The binder covers a surface of a YCII-related domain-containing protein where several strands meet neighboring helices and loops, mixing nonpolar side chains with acidic ones and exposed backbone. The binder is a nanobody, and numbering runs sequentially along each chain rather than following an antibody scheme. All structures and effects here come from structure prediction, not measurement, and real binding may differ.

Target sequence: MTQYLLAVHHSEDDETPSPDEMQKAYRQVDEFNKELQASGAWVFAGGLHPPSSATVVRSQGGDVLTTDGPFAETKEQLGGFWIIEVADLDAALSWAGKASAACMGPVEVRPFQEEPDA

Starting nanobody: QVQLQESGGGLVQAGGSLRLSCAASGSTSSIRLYGWYRQAPGKEREFVATINNKGRIEYADSVKGRFTISRDNAKNTVYLQMNSLKPEDTAVYYCAVVARSYYPFLGYELYWGQGTQVTVSS

In silico complex, binder last:
Amino acid sequence: MTQYLLAVHHSEDDETPSPDEMQKAYRQVDEFNKELQASGAWVFAGGLHPPSSATVVRSQGGDVLTTDGPFAETKEQLGGFWIIEVADLDAALSWAGKASAACMGPVEVRPFQEEPDA
Amino acid sequence: QVQLQESGGGLVQAGGSLRLSCAASGSTSSIRLYGWYRQAPGKEREFVATINNKGRIEYADSVKGRFTISRDNAKNTVYLQMNSLKPEDTAVYYCAVVARSYYPFLGYELYWGQGTQVTVSS
């Protein structure tokens, strides 16, 4: 079993959904989360505050430098994520397809590095 | 957060006109789309019109040529001009807003007004 990050990204260039599309999306995300939890693959999920709430911290030569804003200024920004535990990448991609359909946006799949044996 | 206040509803004779207004307040810079929906007694809420932040307008077939959606960006207000009203247009009319949001997984959030009654007598 391997853990995977399923990261949802949002773009300012996306076409704005209609109110009908929004209500459908709320239902789809709720049902996706319930399905994921029922499967036993759910580890964690969370939505993030806007990129404007981000801060980048760097430690250089004993000094700490902080910079407001996200790490990179891009049109697409991380909005939230799931951490899931599944057998392999094919299983993770299957969940990510469902997540992307529910969220109306792209989902980036990244495997976690395995921890050394204790 | 966005708050919506509708006004302009009332009683009108068939063939008459009304103009609905919806004033938005709060995080209005995040608004990307305004819409009008309506709900008659015993029916599901139905689409009437939308206007997005780029000026694209959509209408339900049942209102095309009779209703006009417009907005005033300076006042954060959307309007629905309703002409040639029919008894079938009787409903509670709801303002809707879709705003940019980074909190939900969806990147947007939907807000509804409280509704304003429109009654068209024959």
């Amino acid at each position: 079993m391997t853990q995977y990050l399923l990261a949802v990204h949002h773009s300012e260039d996306d076409e704005t959904p209609s109110p009908d599309e929004m209500q459908k999306a709320y239902r789809q995300v709720d049902e996706f989360n319930k399905e994921l939890q029922a499967s036993g693959a759910w580890v964690f999920a969370g939505g993030l505050h806007p990129p404007s709430s981000a801060t980048v911290v760097r430690s250089q030569g004993g000094d700490v430098l902080t910079t407001d804003g996200p790490f990179a200024e891009t049109k697409e920004q991380l909005g939230g994520f799931w951490i899931i535990e599944v057998a392999d990448l094919d299983a993770a991609l299957s969940w990510a397809g469902k997540a992307s359909a529910a969220c109306m946006g792209p989902v980036e799949v990244r495997p976690f590095q395995e921890e050394p044996d204790a | 957060q966005v708050q919506l206040q509708e006004s302009g509803g009332g009683l009108v004779q068939a063939g008459g006109s009304l103009r609905l207004s919806c004033a938005a307040s709060g995080s209005t810079s995040s608004i990307r789309l305004y819409g009008w929906y309506r709900q008659a007694p015993g029916k599901e809420r139905e689409f009437v019109a939308t206007i997005n932040n780029k000026g694209r307008i959509e209408y339900a077939d049942s209102v095309k040529g009779r209703f006009t959606i417009s907005r005033d960006n300076a006042k954060n207000t959307v309007y629905l001009q309703m002409n040639s009203l029919k008894p079938e247009d009787t409903a509670v009319y709801y303002c809707a807003v879709v705003a940019r949001s980074y909190y939900p997984f969806l990147g947007y959030e939907l807000y509804w007004g409280q509704g304003t009654q429109v009654t068209v007598s024959s």

At the start, the binder's third variable loop, CDR3, makes most of the contacts, running from the target's strands to the helix bearing Met22 and Tyr26. CDR1 and framework residues meet the target around Thr16, Pro19 and Asp20, and CDR2 reaches target Glu15. Every change is made in the binder and judged against the incumbent, the best design so far.

Round 1 changes arginine 56 to proline in CDR2 and tyrosine 108 to leucine in CDR3. Predicted binding is worse than that of the incumbent, which remains the starting design. Arg56 forms a salt bridge with target Glu15, whereas proline finds no lasting partner. Leu108 keeps tyrosine's contacts with target Pro17 and Met22 but gives up Thr16 and a hydrogen bond to the Asp14 backbone. Either loss could account for the decline.

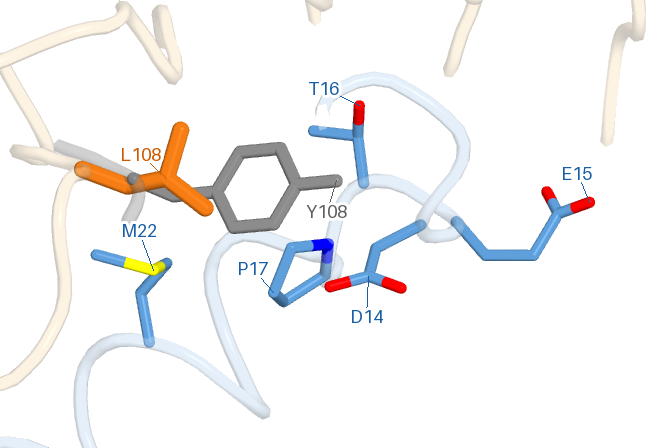
Tyrosine 108 to leucine beside target Asp14, Thr16, Pro17 and Met22, with the old side chain gray, the new one orange and the target's residues blue. Throughout, dashed lines are the polar contacts of just the one model drawn; a bond that most other predictions lack is treated as absent in the text.

Round 2 places proline 104 to glycine and glutamate 109 to aspartate, both in CDR3, in the incumbent, and the pair favorably shifts predicted binding. Pro104 only grazes target His10. Gly104 hydrogen-bonds to His10 through its backbone and pairs with the backbone of target Leu48. Position 109 stays marginal, while binder Arg100 gains a salt bridge to target Asp14. Glycine has the amide hydrogen that proline lacks and more freedom to turn, so it is the likelier contributor, though it is not tested alone. Both changes carry forward.

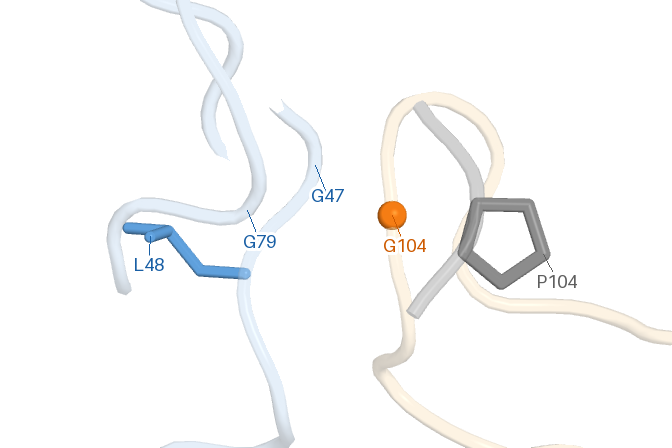
Proline 104 to glycine, with target Gly47, Leu48 and Gly79.

In round 3, leucine 110 to tyrosine in CDR3 is predicted to undermine the interaction. Leu110 lies against Pro19, Met22, Gln23 and Tyr26 of the target helix, and its backbone hydrogen-bonds to Tyr26. Tyrosine loses that bond and the Pro19 contact, and binder Tyr37 loses its hydrogen bond to target Asp20. The long, flat ring seems to fit this helix face less well than leucine does. The incumbent stands.

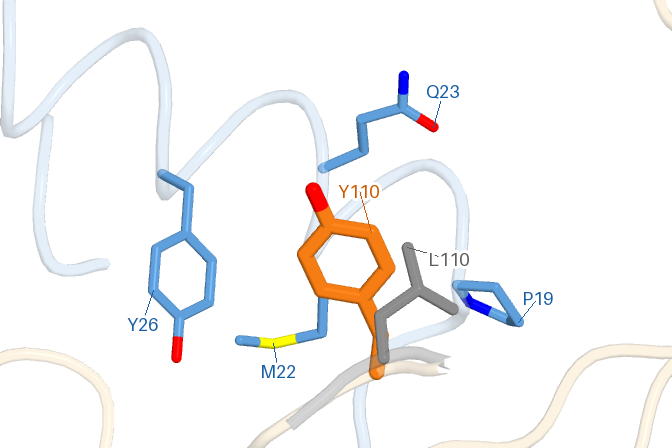
Leucine 110 to tyrosine, with target Pro19, Met22, Gln23 and Tyr26.

Round 4, tyrosine 108 to tryptophan: probably a better binder, going by the prediction. Tyrosine rests against target Thr16, Pro17 and Met22. Tryptophan retains these and extends to Asp14 and Glu15. Its broader ring plausibly covers more of this target loop, which agrees with the smaller leucine covering less in round 1. Trp108 joins the incumbent.

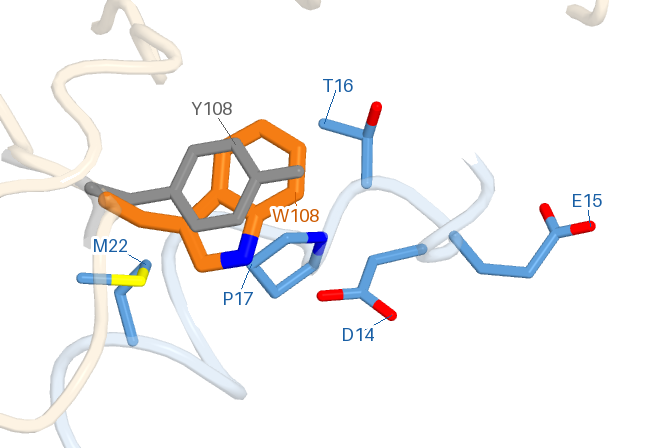
Tyrosine 108 to tryptophan, with the target stretch from Asp14 to Pro17 and Met22.

Round 5 combines arginine 32 to lysine in CDR1 with tyrosine 102 to tryptophan and tyrosine 103 to glycine in CDR3. For this variant, the modelled interface binds better. Lys32 touches target Thr16 just as arginine does. Position 102 keeps target His10 and trades Pro50 for Ser11, Glu12, Pro51 and Gln77. Position 103 gives up its hold on target His49 and Pro50, while binder Gly104 gains a backbone bond to target Gly79. Removing one ring may make room for the larger one next door and let the loop settle, but the credit cannot be divided. All three changes are kept.

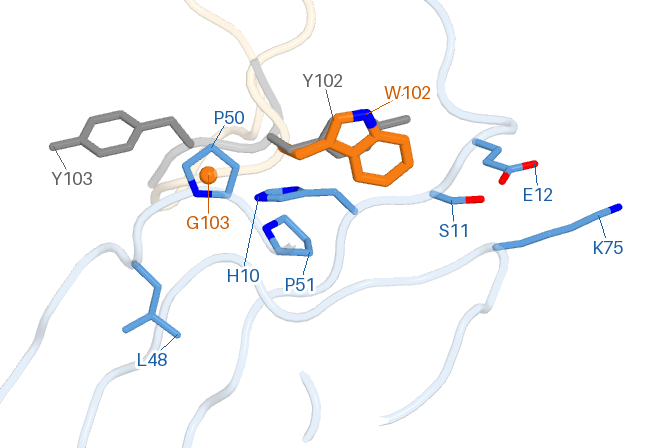
Tyrosine 102 to tryptophan and tyrosine 103 to glycine, near target His10, Ser11, Glu12, Pro50 and Pro51.

In round 6, binding after leucine 106 to alanine in CDR3 is predicted to be worse than the incumbent's. Leucine nestles among target Ala25, Tyr26 and Cys103. Alanine reaches none of them and merely brushes target His10, and binder Leu110 also loses its nonpolar contact with Tyr26. A methyl group appears too short to fill the space between these helices. Leu106 stays.

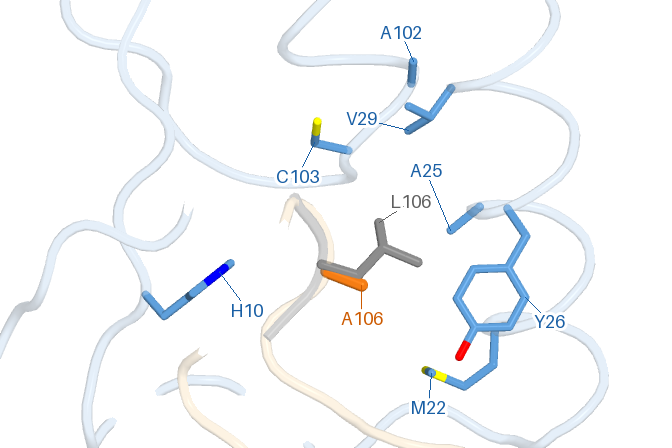
Leucine 106 to alanine, with target His10, Ala25, Tyr26 and Cys103.

Round 7 brings three CDR3 changes: phenylalanine 105 to leucine, aspartate 109 to tyrosine and leucine 110 to isoleucine. Together they shift predicted binding very unfavorably. Phe105 sits among target Val29, Gly46, Gly80, Phe81 and Trp82, of which leucine retains only Gly80 and Trp82. Strand glycines leave a flat surface that should suit an aromatic ring. Ile110 loses both the nonpolar contact and the backbone bond to target Tyr26, and Tyr109 hardly engages. Positions 105 and 110 are both suspects, and nothing is kept.

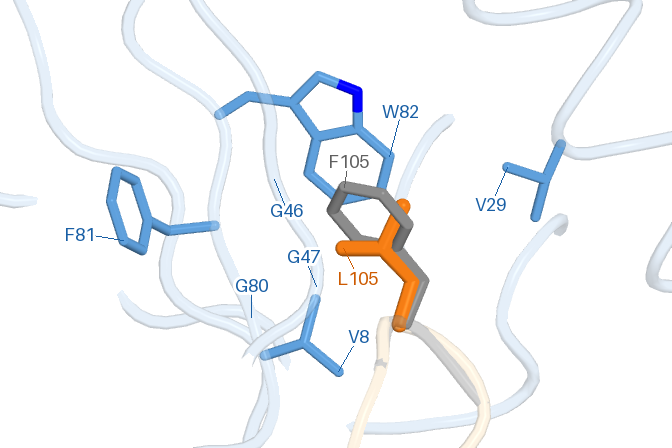
Phenylalanine 105 to leucine, with target Val29, Gly46, Gly80, Phe81 and Trp82.

With glycine 104 to serine and leucine 110 to tyrosine in round 8, the modelled interaction is severely undermined. Ser104 preserves glycine's backbone bonds to target His10, Leu48 and Gly79. Tyr110 repeats its losses from round 3, and binder Trp102 lets go of target Gln77. The drop is larger than with tyrosine alone, which hints at a cost from serine, although the incumbent has also changed since then. The pair is discarded.

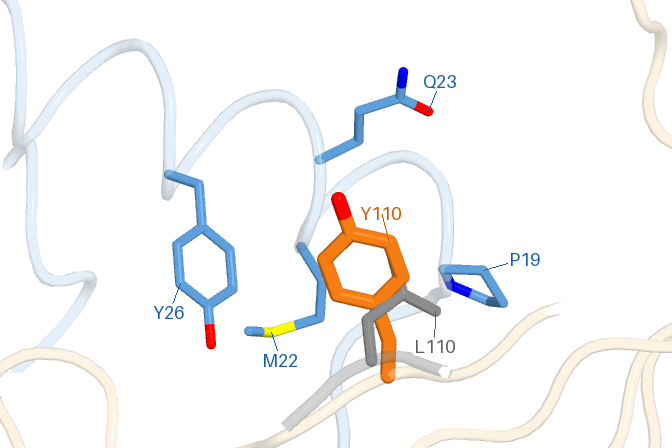
Leucine 110 to tyrosine, shown against target Pro19, Met22, Gln23 and Tyr26.

Round 9, glycine 104 to tyrosine with aspartate 109 to histidine: probably a much worse binder, as computed. Tyr104 keeps the backbone bonds to target His10 and Leu48 but loses the one to Gly79. His109 is as peripheral as aspartate, skimming target Met22 and Tyr26. A ring may strain a turn that lies so close to the target backbone, but the contacts alone do not explain a drop this large. Neither change is adopted.

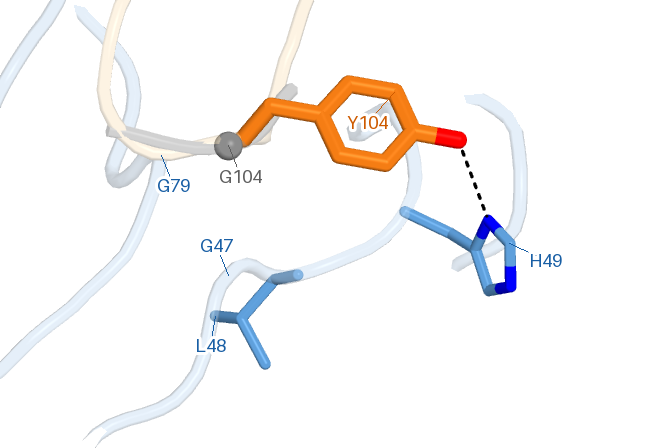
Glycine 104 to tyrosine, with target Gly47, Leu48, His49 and Gly79.

Round 10 changes leucine 33 to aspartate in CDR1, and the interface is expected to bind worse. Leucine touches target Thr16 and Pro19, aspartate only Thr16, and the bond from binder Tyr37 to target Asp20 disappears. A short, charged side chain is probably a poor cover for a proline ring, especially on an already acidic stretch of the target. The incumbent keeps Leu33.

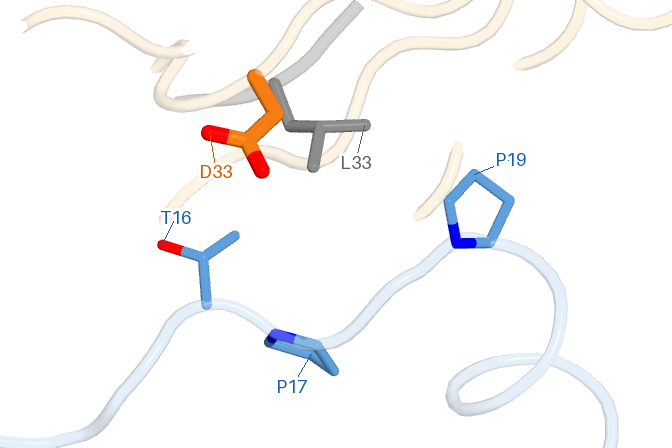
Leucine 33 to aspartate, with target Thr16, Pro17 and Pro19.

Round 11 changes valine 98 to tryptophan and arginine 100 to serine, both in CDR3. Predicted binding falls far below the incumbent's, and the binder can no longer be placed on the target with confidence. In the incumbent, Val98 fits among target Thr16, Pro17, Pro19 and Met22, while Arg100 bonds to the target's Ser11 backbone and forms a salt bridge with Asp14. Tryptophan may overfill the valine's space, and serine lacks arginine's reach and charge. Without a reliable structure these remain guesses, and both changes are dropped.

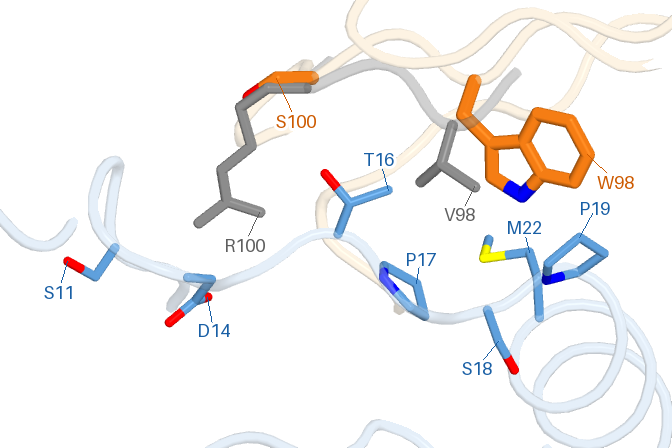
Valine 98 to tryptophan and arginine 100 to serine, with target Ser11, Asp14, Thr16, Pro19 and Met22.

In round 12, glycine 104 to valine and leucine 110 to aspartate, when placed in the incumbent, shift computed binding sharply for the worse. Val104 loses the backbone bonds to target His10, Leu48 and Gly79, perhaps because its branched side chain restricts the turn. Asp110 makes hydrogen bonds to target Gln23 and Tyr26 but leaves Pro19, and binder Tyr37 again parts from its bond with target Asp20. The new polar contacts apparently do not repay these losses. The incumbent holds.

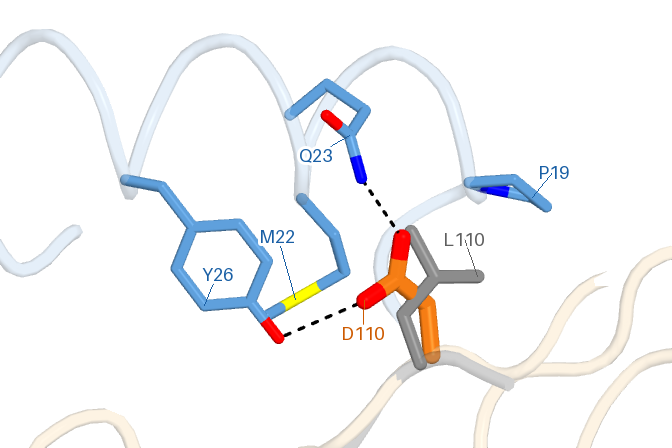
Leucine 110 to aspartate, with target Pro19, Met22, Gln23 and Tyr26.

Round 13 makes tryptophan 102 to glutamate, glycine 103 to tyrosine and tryptophan 108 to tyrosine, and the predicted interaction is greatly weakened as a result. Glu102 exchanges the tryptophan's broad contact for a backbone bond to target His49, which Tyr103 also touches. Tyr108 gives up target Asp14 and Glu15, reversing the gain of round 4. Binder Arg100 loses its salt bridge to target Asp14, and binder Gly104 its bond to target His10. A restored salt bridge from binder Arg56 to target Glu15 does not compensate, and the set is rejected.

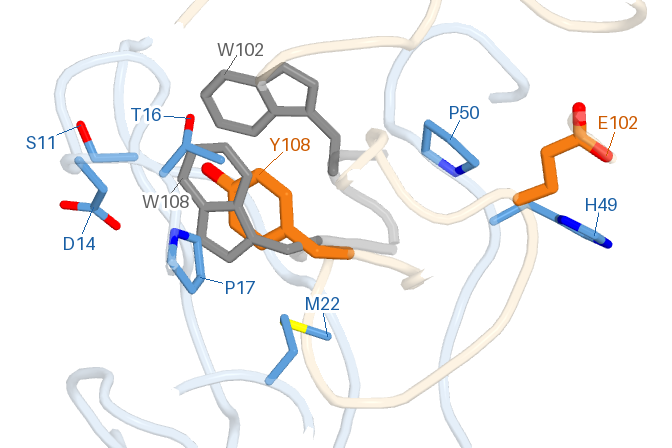
Tryptophan 108 to tyrosine and tryptophan 102 to glutamate, with target Ser11, Asp14, Thr16, Met22 and His49.

Round 14, tryptophan 102 to histidine, glycine 104 to serine and leucine 110 to serine: predicted to be a much worse binder. His102 abandons the tryptophan's partners and rests only on target Pro50. Ser110 keeps target Met22 and the backbone bond to Tyr26, but no longer lies against Pro19, Gln23 or Tyr26. Ser104 loses the backbone bonds it retained in round 8, so its effect seems to depend on its neighbors. No single change can be blamed, and none is kept.

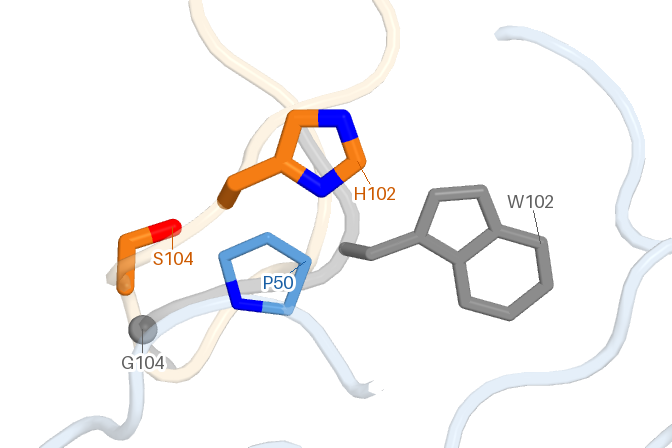
Tryptophan 102 to histidine and glycine 104 to serine near target Pro50, with the old binder laid onto the new pose.

Round 15 pairs leucine 33 to phenylalanine with glycine 104 to aspartate, and this variant is computed to bind worse. Phe33 adds target Pro17 and Ser18 to leucine's partners, and Asp104 preserves glycine's backbone bonds. However, binder Val98 loses target Thr16, and binder Trp108 loses target Glu15. The larger ring may displace its neighbors, or aspartate may carry a cost the contacts do not show. The incumbent is unchanged.

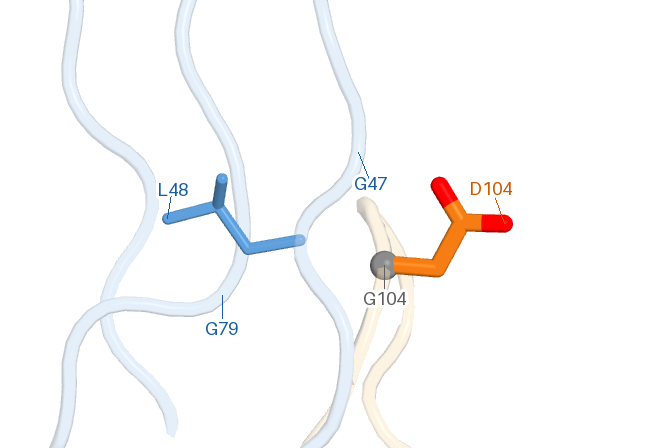
Glycine 104 to aspartate, with target Gly47, Leu48 and Gly79.

In round 16, predicted binding after glycine 107 to phenylalanine in CDR3 is far worse than the incumbent's. Gly107 hydrogen-bonds to target His10 through its backbone. Phenylalanine replaces that bond with side-chain contacts to target Val8, His9, His10 and Gly79. Binder Gly104 loses its own bond to His10, and binder Trp102 slips off target Pro51. The ring probably wedges into space the loop needs for a close approach, and it is not retained.

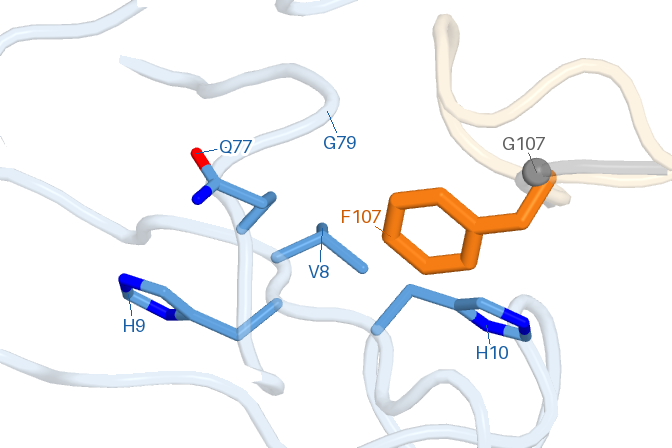
Glycine 107 to phenylalanine, with target Val8, His9, His10 and Gly79.

The best design overall is the incumbent from round 5, which carries Lys32, Trp102, Gly103, Gly104, Trp108 and Asp109. It is predicted to bind far better than the starting nanobody, with a confidently modelled interface.

Final nanobody: QVQLQESGGGLVQAGGSLRLSCAASGSTSSIKLYGWYRQAPGKEREFVATINNKGRIEYADSVKGRFTISRDNAKNTVYLQMNSLKPEDTAVYYCAVVARSWGGFLGWDLYWGQGTQVTVSS

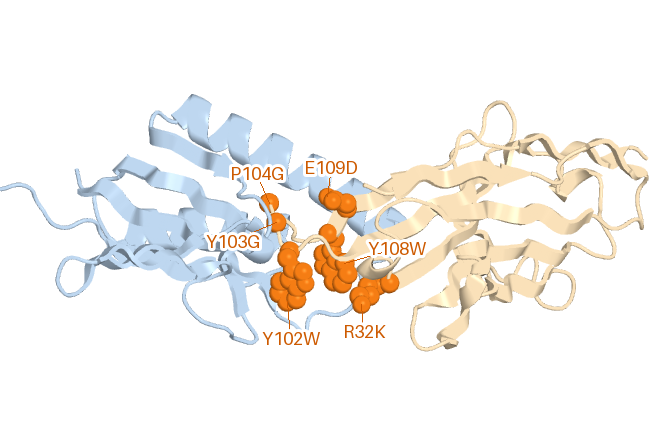
The whole final complex, with the target pale blue, the binder pale orange and the side chains that differ from the start as orange spheres.

For this target, the predictions favor a CDR3 that lays its backbone close to the strands and spreads nonpolar side chains around that contact. Glycines at binder positions 104 and 107 supply backbone bonds to target His10, with Gly104 also pairing with Leu48 and Gly79. Changes tested alone support tryptophan at 108 along the target loop from Asp14 to Pro17, leucine at 106 between the helices, and leucines at 33 and 110 beside target Pro19. The evidence for other binder positions comes from combined changes. It points to tryptophan at 102 next to glycine at 103, an aromatic Phe105 over target Gly46 and Gly80, a compact Val98, and a positive Arg100 facing target Asp14.

The predictions argue against bulk at 107, shortening 106, and a negative charge at 33. Every variant that replaces Gly104 or Leu110 also fares worse, though Gly104 is never replaced alone. Extra contacts are no guarantee of better predicted binding, particularly when they come at the expense of the backbone bonds to target His10 or the cover over target Pro19.